Mutations at the interface of a nanobody with an HdeA/HdeB family protein

The site on this HdeA/HdeB family protein posed a mixed chemical problem: its helices placed nonpolar side chains among acidic, basic and amide groups, so a binder had to cover the former while giving the latter partners or access to water. Every structure and outcome described here came from computational prediction, and none was measured.

Target sequence: MRAIILALTMAMTTSSAMADETDDSHRLAVSGRDDYWNCLAREFPRESNKGLSERDFGALIAGACPSERQNFRVALVDFLGLQFPNNEAGANMTTANNAIALAQKDIVTAFARRRAAAK

Starting nanobody sequence: QVQLQESGGGLVQAGGSLRLSCAASGFTVSTYSIGWYRQAPGKEREFVAWILRDGSTDYADSVKGRFTISRDNAKNTVYLQMNSLKPEDTAVYYCARPYDESGRLRLYWGQGTQVTVSS

The two are predicted to dock like this:
């Protein structure tokens, strides 16, 4: 009885550990996305930026938050490697760079909408 | 308990080379991305290089072609080979590993190792 219970606990622990690693990696990717977005969002209300054109704000955003951008890229590639182990390495990096571009586009679109509404 | 210990720093003449080591304990280096950051006096800490879970690498523009990050899984250690050193490379170098803290991406840091490049 005790040996069977112990063996079942060990087997469940092993399965839980693999699921925990993937869940941990997913949480890091989500946290990295949110940290990058929040860093970009700090540019949105700055008075020094209110006079910028959409294009100039886009250029500012593209160069902003280089550490948070890199942290997000790294975390996302790691998660994608665990979730999709048959993807080639270049594919995961491309997906991560596309996600970065979308975050940049979203904040620039929000800036352009606020400029239009202020007229 | 996650620990990172940097070593290999020192004083070197411009054009010289150093190899930094980051010995990890409490986790397996092949299951996480590991990065190097540096902090010069009066400046913010900046990323230098990352080695991702899949073994791919990424570098700051200022060090591309001169620095190489690598991983030795048997020794649970990450290396930063620094060639063609310049005085502007003078900084405390830290290795880092990501972790999630209540929905925020944080980095575990080592204690750092000083690199000083004389002209």
């Amino acid at each position: 009885m005790r040996a069977i219970i112990l063996a079942l606990t060990m087997a469940m622990t092993t399965s839980s550990a693999m699921a925990d690693e993937t869940d941990d990696s997913h949480r890091l990717a989500v946290s990295g996305r949110d940290d990058y977005w929040n860093c970009l969002a700090r540019e949105f209300p700055r008075e020094s930026n209110k006079g910028l054109s959409e294009r100039d704000f886009g250029a500012l955003i593209a160069g902003a938050c280089p550490s948070e951008r890199q942290n997000f890229r790294v975390a996302l590639v790691d998660f994608l490697g665990l979730q999709f182990p048959n993807n080639e390495a270049g594919a995961n990096m491309t997906t991560a760079n596309n996600a970065i571009a979308l975050a940049q586009k979203d904040i620039v679109t929000a800036f352009a909408r606020r400029r239009a509404a202020a007229k | 308990q996650v620990q990172l210990q940097e070593s290999g720093g020192g004083l070197v003449q411009a054009g010289g080379s150093l190899r930094l080591s980051c010995a990890a304990s409490g986790f397996t280096v092949s299951t996480y991305s590991i990065g190097w950051y540096r902090q010069a006096p009066g400046k913010e800490r900046e990323f230098v290089a990352w080695i991702l879970r899949d073994g791919s690498t990424d570098y700051a523009d200022s060090v591309k072609g001169r620095f190489t990050i690598s991983r030795d899984n048997a020794k649970n250690t990450v290396y930063l080979q620094m060639n063609s050193l310049k005085p502007e490379d003078t900084a405390v170098y830290y290795c880092a590993r990501p972790y999630d803290e209540s929905g925020r991406l944080r980095l575990y840091w080592g204690q750092g190792t000083q690199v000083t490049v004389s002209s």

Numbering is sequential along each chain, with no antibody scheme, and residues belong to the nanobody unless marked as the target's. In the starting model, W50 and L52 of CDR2 lay against target V74 and V77, respectively. R53 formed a salt bridge with target E21, D58 formed another with target R73, and CDR3 reached target L28, S31 and D35. Each candidate was compared with its parent, the best design up to that point.

1. L52Y was predicted to be very helpful. Leucine had touched only target V77, whereas tyrosine extended across target V74, V77 and M93. The larger ring probably covered this nonpolar patch better, outweighing losses that included the hydrogen bond from framework Y37 to target N71. This candidate became the parent.

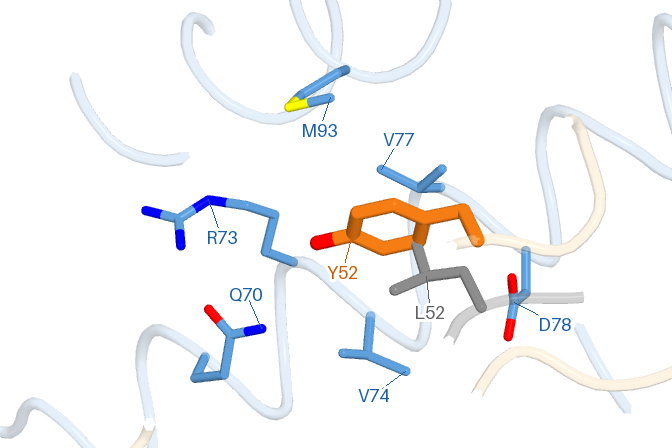
L52Y is shown near target V74, V77 and M93, with the old side chain gray, the new one orange and target residues blue. Throughout, dashed lines are the polar contacts of just the one model drawn; the discussion ignores those that don't recur across predictions.

2. P98M, in CDR3, was predicted to be very harmful. Methionine kept proline's contact with target V74 and added target N71, but the G103 backbone lost its hydrogen bond to target S31. The rigid proline may have held the loop in a useful shape.

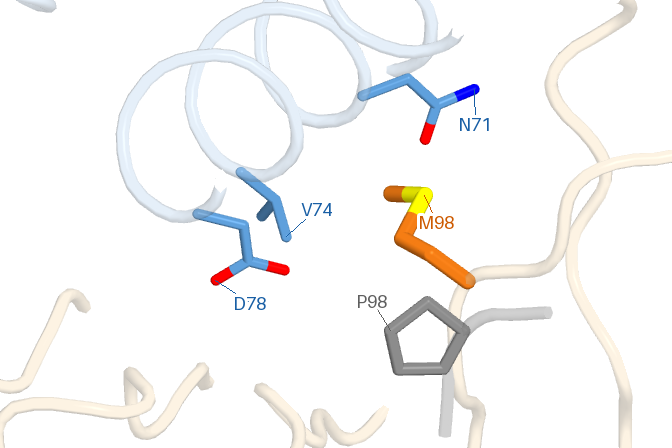
P98M is shown beside target N71, V74 and D78.

3. Y52L with D100S was predicted to be strongly harmful. The pair removed the ring from the nonpolar patch and shortened a CDR3 side chain that had rested on target L28. The nanobody could not be placed reliably, so its new contacts were unknown, although undoing the tyrosine mutation was a likely contributor.

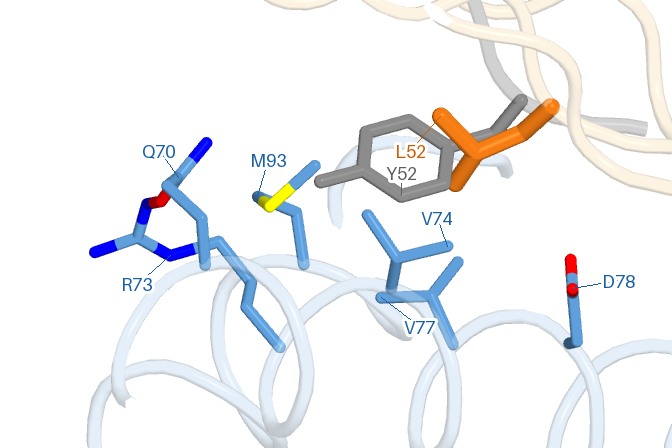
Y52L is shown with target V74, V77 and M93.

4. Combining Y52T and D54K in CDR2 was predicted to be very harmful. No dependable binding geometry emerged. Threonine was probably too short to span the patch that tyrosine had covered, while D54 had only grazed target G90, but the two effects were not separated.

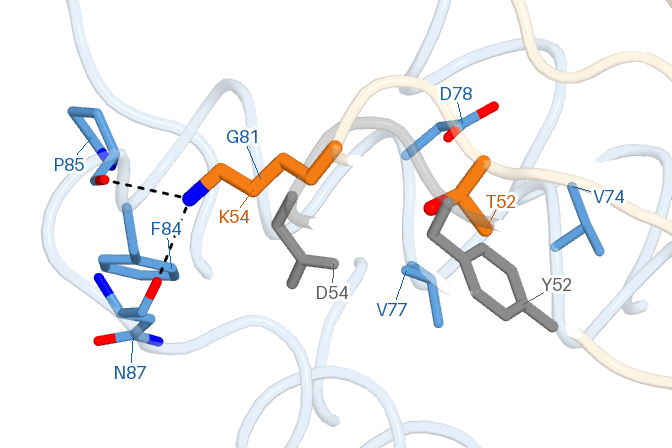
Y52T and D54K appear with target residues including V74, V77 and D78.

5. Y52R with R104L was predicted to be severely harmful. One mutation put a charge where tyrosine had met nonpolar side chains, and the other removed the charge that had paired with target D35. Either could have contributed, and the resulting complex was too uncertain to interpret.

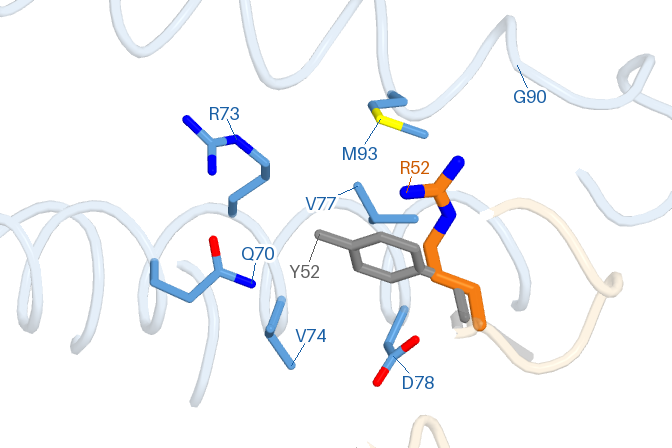
Y52R is overlaid on the parent's pose near target V74, V77 and M93.

6. D54H and D100I together were predicted to be harmful. Histidine reached target A89, and isoleucine added target R27 to the existing contact with target L28. However, G103 lost its hydrogen bond to target S31 and L105 left target N71, suggesting that the extra packing came at a cost to the seating of CDR3.

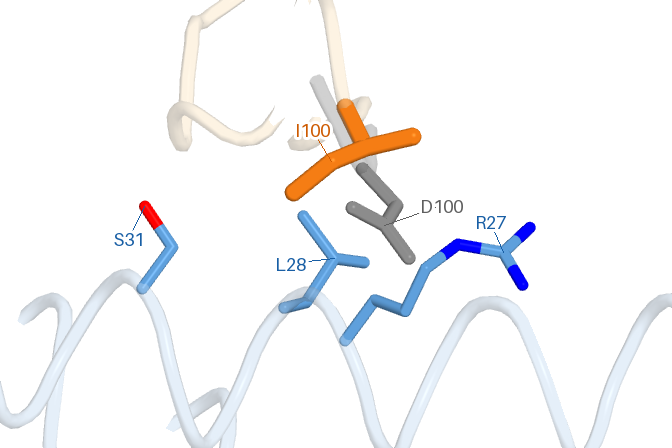
D100I is shown near target R27, L28 and S31, with the parent overlaid on the candidate's pose.

7. The pair D58E and R104G was predicted to be very harmful. Both original residues had formed salt bridges, D58 with target R73 and R104 with target D35. Glutamate kept its charge on a longer arm, whereas glycine removed the side chain and may have loosened the loop. No trustworthy model of the new interface was obtained.

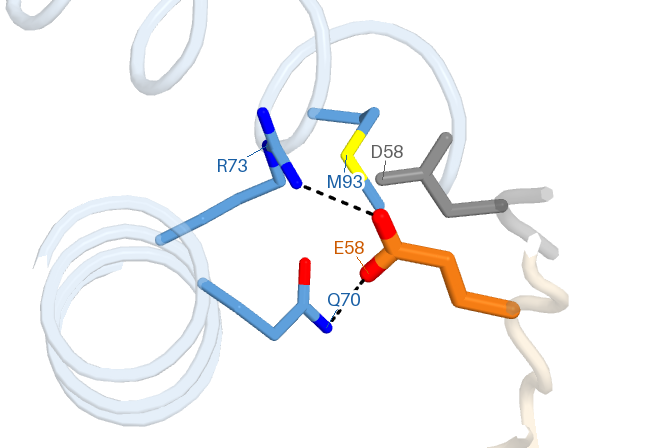
D58E appears beside target Q70, R73 and M93.

8. D58E with D100W was predicted to be strongly harmful. The nanobody's position was left undetermined. A bulky indole may have fitted poorly beside target L28, or the longer acid may have disturbed the pairing with target R73.

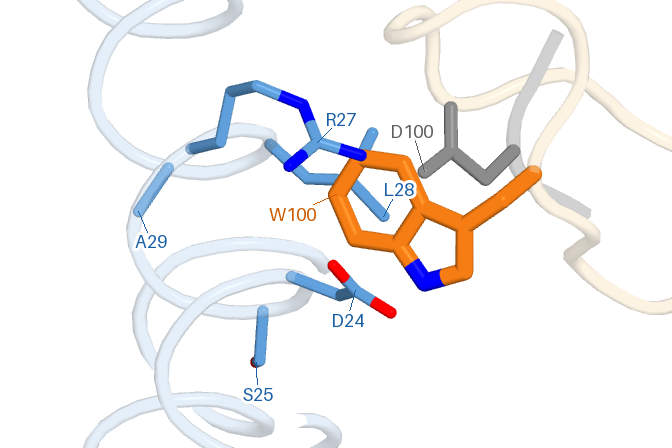
D100W is superimposed on the parent's pose near target D24, R27 and L28.

9. S33T with R53M was predicted to be very harmful. In the parent, S33 of CDR1 had hydrogen-bonded to target D78, and R53 had paired with target E21. Methionine could not form that salt bridge, and threonine's added methyl group might have crowded the hydrogen bond, but no reliable complex was available to confirm either cause.

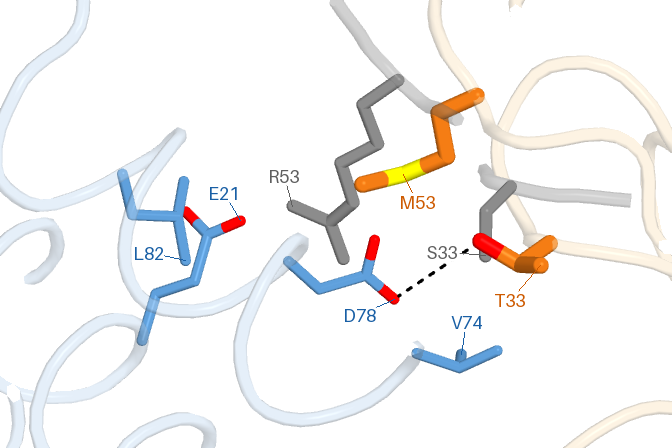
S33T and R53M are shown with target E21, V74, D78 and L82.

10. D58E combined with L105A was predicted to be severely harmful. E58 still touched target M93 but no longer paired with target R73. Alanine gave up leucine's packing against target N71 and A75 and met target D35 instead. The nanobody shifted, losing the G103 hydrogen bond and the R104 salt bridge, and new contacts at target S67 and Q70 apparently did not compensate.

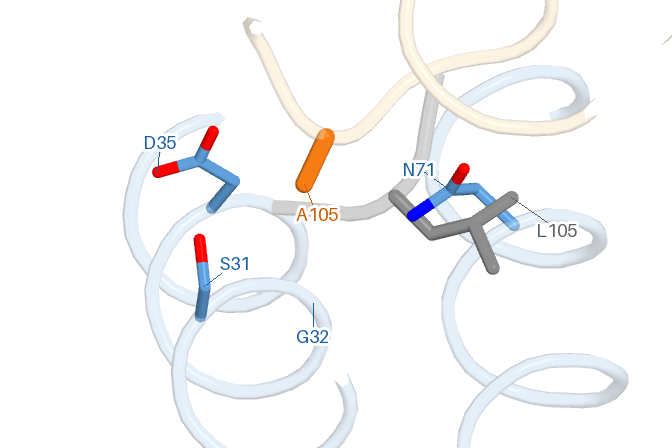
L105A appears near target S31, D35 and N71, with the parent overlaid on the candidate's pose.

11. D100N with S102G was predicted to be helpful. Asparagine rested on target L28 as aspartate had, and position 102 made no lasting contact before or after, so the contacts did not explain the gain. Removing a charge near target D24, or easing the CDR3 turn with glycine, may have mattered. Both mutations were carried into the new parent.

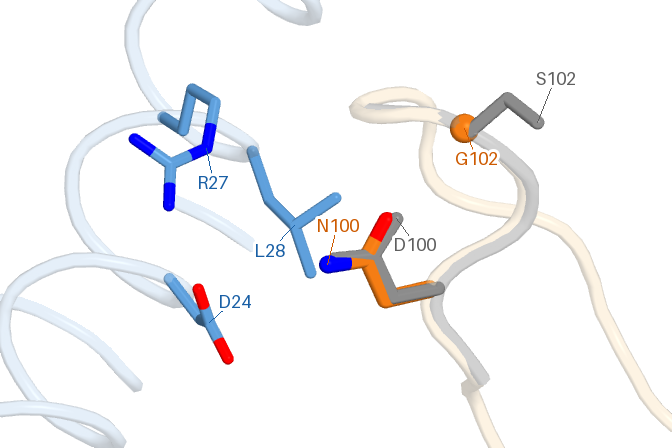
D100N and S102G are shown with target D24, R27 and L28.

12. P98M with R104K was predicted to be harmful. Methionine added contact with target A75, but L105 came away from target N71, V74 and A75. Lysine merely brushed target S31, whereas arginine had hydrogen-bonded to it and paired with target D35. The earlier result for P98M alone made the loss of proline a plausible cause.

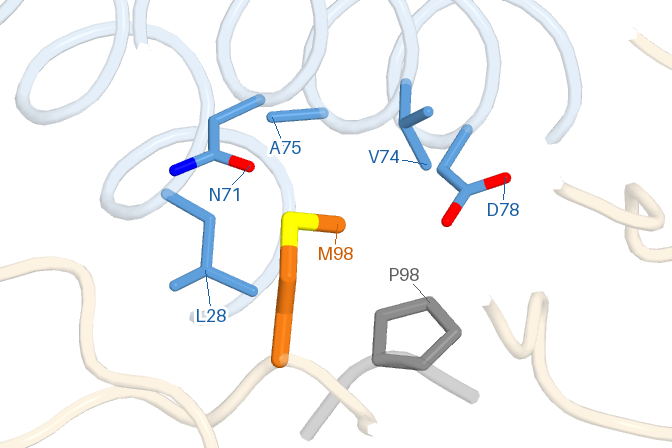
P98M appears among target N71, V74 and A75.

13. R104K alone was predicted to be harmless, and the parent was retained. Lysine kept the salt bridge to target D35 without the hydrogen bond to target S31. This suggested that positive charge was the main requirement here, and it further implicated P98M in the preceding candidate.

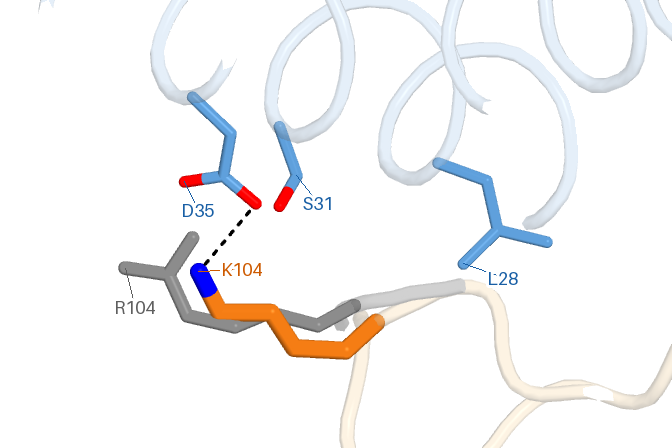
R104K is shown beside target L28, S31 and D35.

14. G103M was predicted to be very harmful. The glycine backbone had hydrogen-bonded to target S31, and the mutant could not be positioned with confidence. The loop probably needed either the small size of glycine or the backbone angles that it permits.

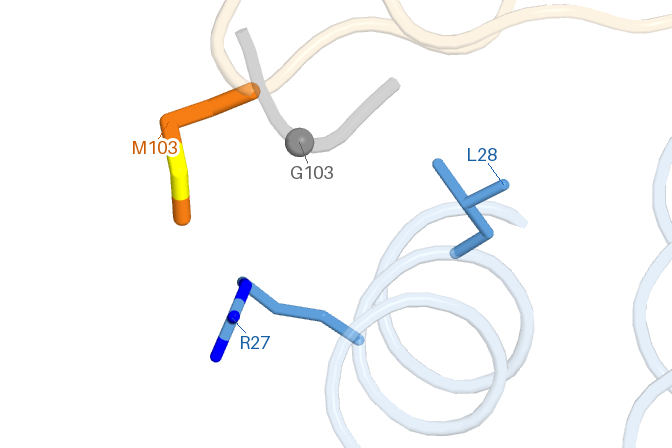
G103M is overlaid on the parent's pose beside target R27 and L28.

15. D58S and L107F together were predicted to be harmless, and neither was adopted. Serine lost the salt bridge to target R73, while phenylalanine, like leucine, only skimmed target N71. The bridge thus seemed dispensable in this setting, perhaps because Y52 gained a hydrogen bond to target Q70.

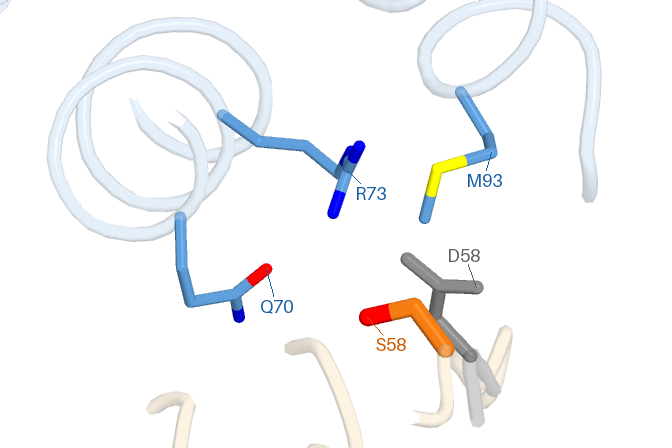
D58S appears with target Q70, R73 and M93.

16. S56T with E101D was predicted to be helpful. Serine had scarcely reached target G90, whereas threonine hydrogen-bonded to that residue's backbone and packed against it and target M93. Position 101 had no persistent contact in either form, which made threonine the likelier contributor, although it was not tested alone. This candidate became the parent.

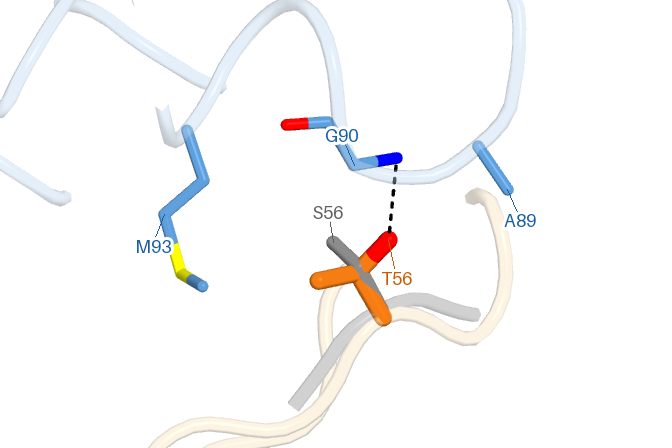
S56T is shown beside target A89, G90 and M93.

17. L105E was predicted to be strongly harmful. Leucine had lain against target N71, V74 and A75, and no credible arrangement was found with glutamate. Burying a carboxylate on this uncharged surface would probably have stripped it of water without providing a countercharge.

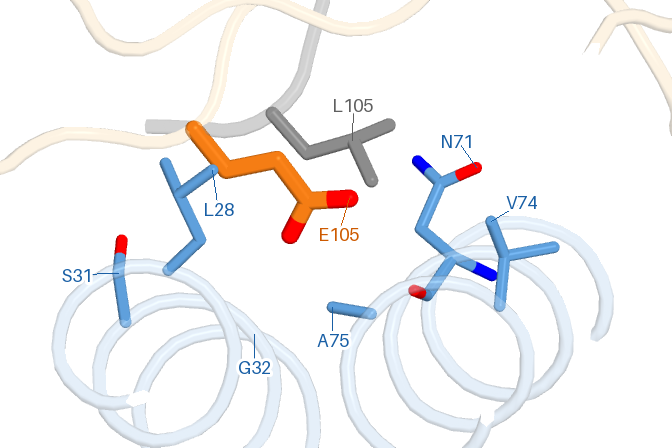
L105E appears among target residues including N71, V74 and A75.

18. Y52L with G102R was predicted to be very harmful. Leucine kept tyrosine's contact with target V77 and added target V74, while arginine, like glycine, found no stable partner. The losses lay elsewhere: T56 gave up its hydrogen bond to target G90 and its packing with target M93, and G103 lost its bond to target S31. Either mutation may have altered how the loops sat.

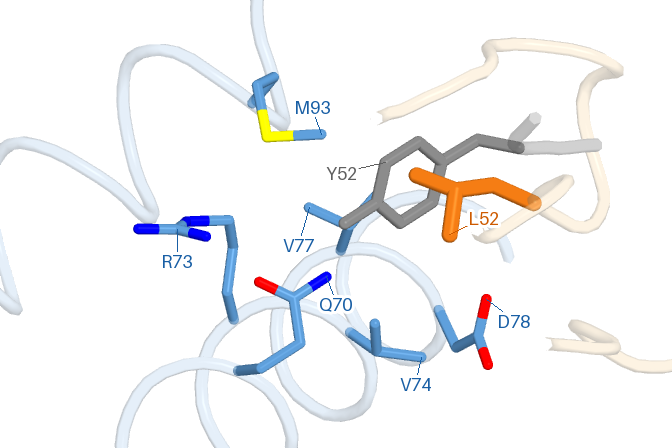
Y52L is shown near target V74, V77 and M93.

19. S33A with D54P was predicted to be severely harmful. Alanine lacked the hydroxyl that had bonded to target D78, and proline lost aspartate's faint contact with target A89 and G90. T56 also lost its hydrogen bond, possibly because proline reshaped CDR2. A new salt bridge from R53 to target D78 apparently did not offset these changes.

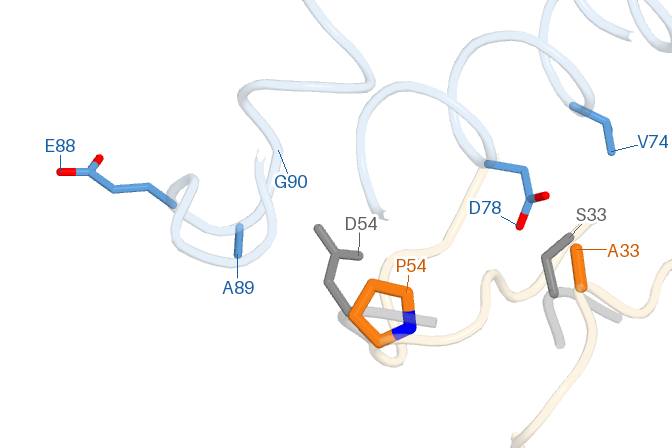
S33A and D54P appear with target V74, D78, A89 and G90.

The best design was candidate 16, which carried L52Y, S56T, D100N, E101D and S102G. It was predicted to be far better than the starting nanobody, and its interface was modelled with moderate confidence.

Final sequence: QVQLQESGGGLVQAGGSLRLSCAASGFTVSTYSIGWYRQAPGKEREFVAWIYRDGTTDYADSVKGRFTISRDNAKNTVYLQMNSLKPEDTAVYYCARPYNDGGRLRLYWGQGTQVTVSS

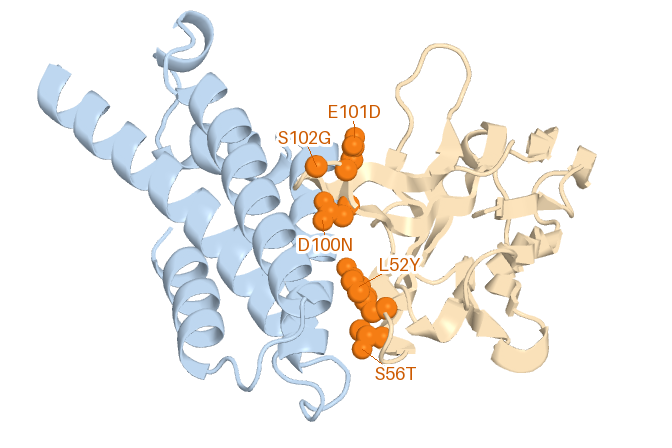
The final complex is shown with the target pale blue, the nanobody pale orange and the side chains that differ from the start as orange spheres.

Overall, the predictions favored nonpolar coverage of target V74, A75, V77 and M93, with tyrosine at position 52 and leucine at 105 alongside the unchanged W50. Around this core they favored a positive charge at 104, either arginine or lysine, for target D35, together with proline at 98 and glycine at 103, which probably shaped CDR3. Paired mutations gave less direct support for threonine at 56 against target G90, serine at 33 for target D78, arginine at 53 for target E21, and asparagine at 100 with glycine at 102.

The predictions argued most clearly against glutamate at 105, methionine at 98 or 103, and giving up the ring at 52. Position 58 tolerated serine, but glutamate there, like a bulky nonpolar residue at 100, appeared only in harmful pairs. Added local contacts were generally not favored when they came with the loss of backbone hydrogen bonds or packing elsewhere in the loops.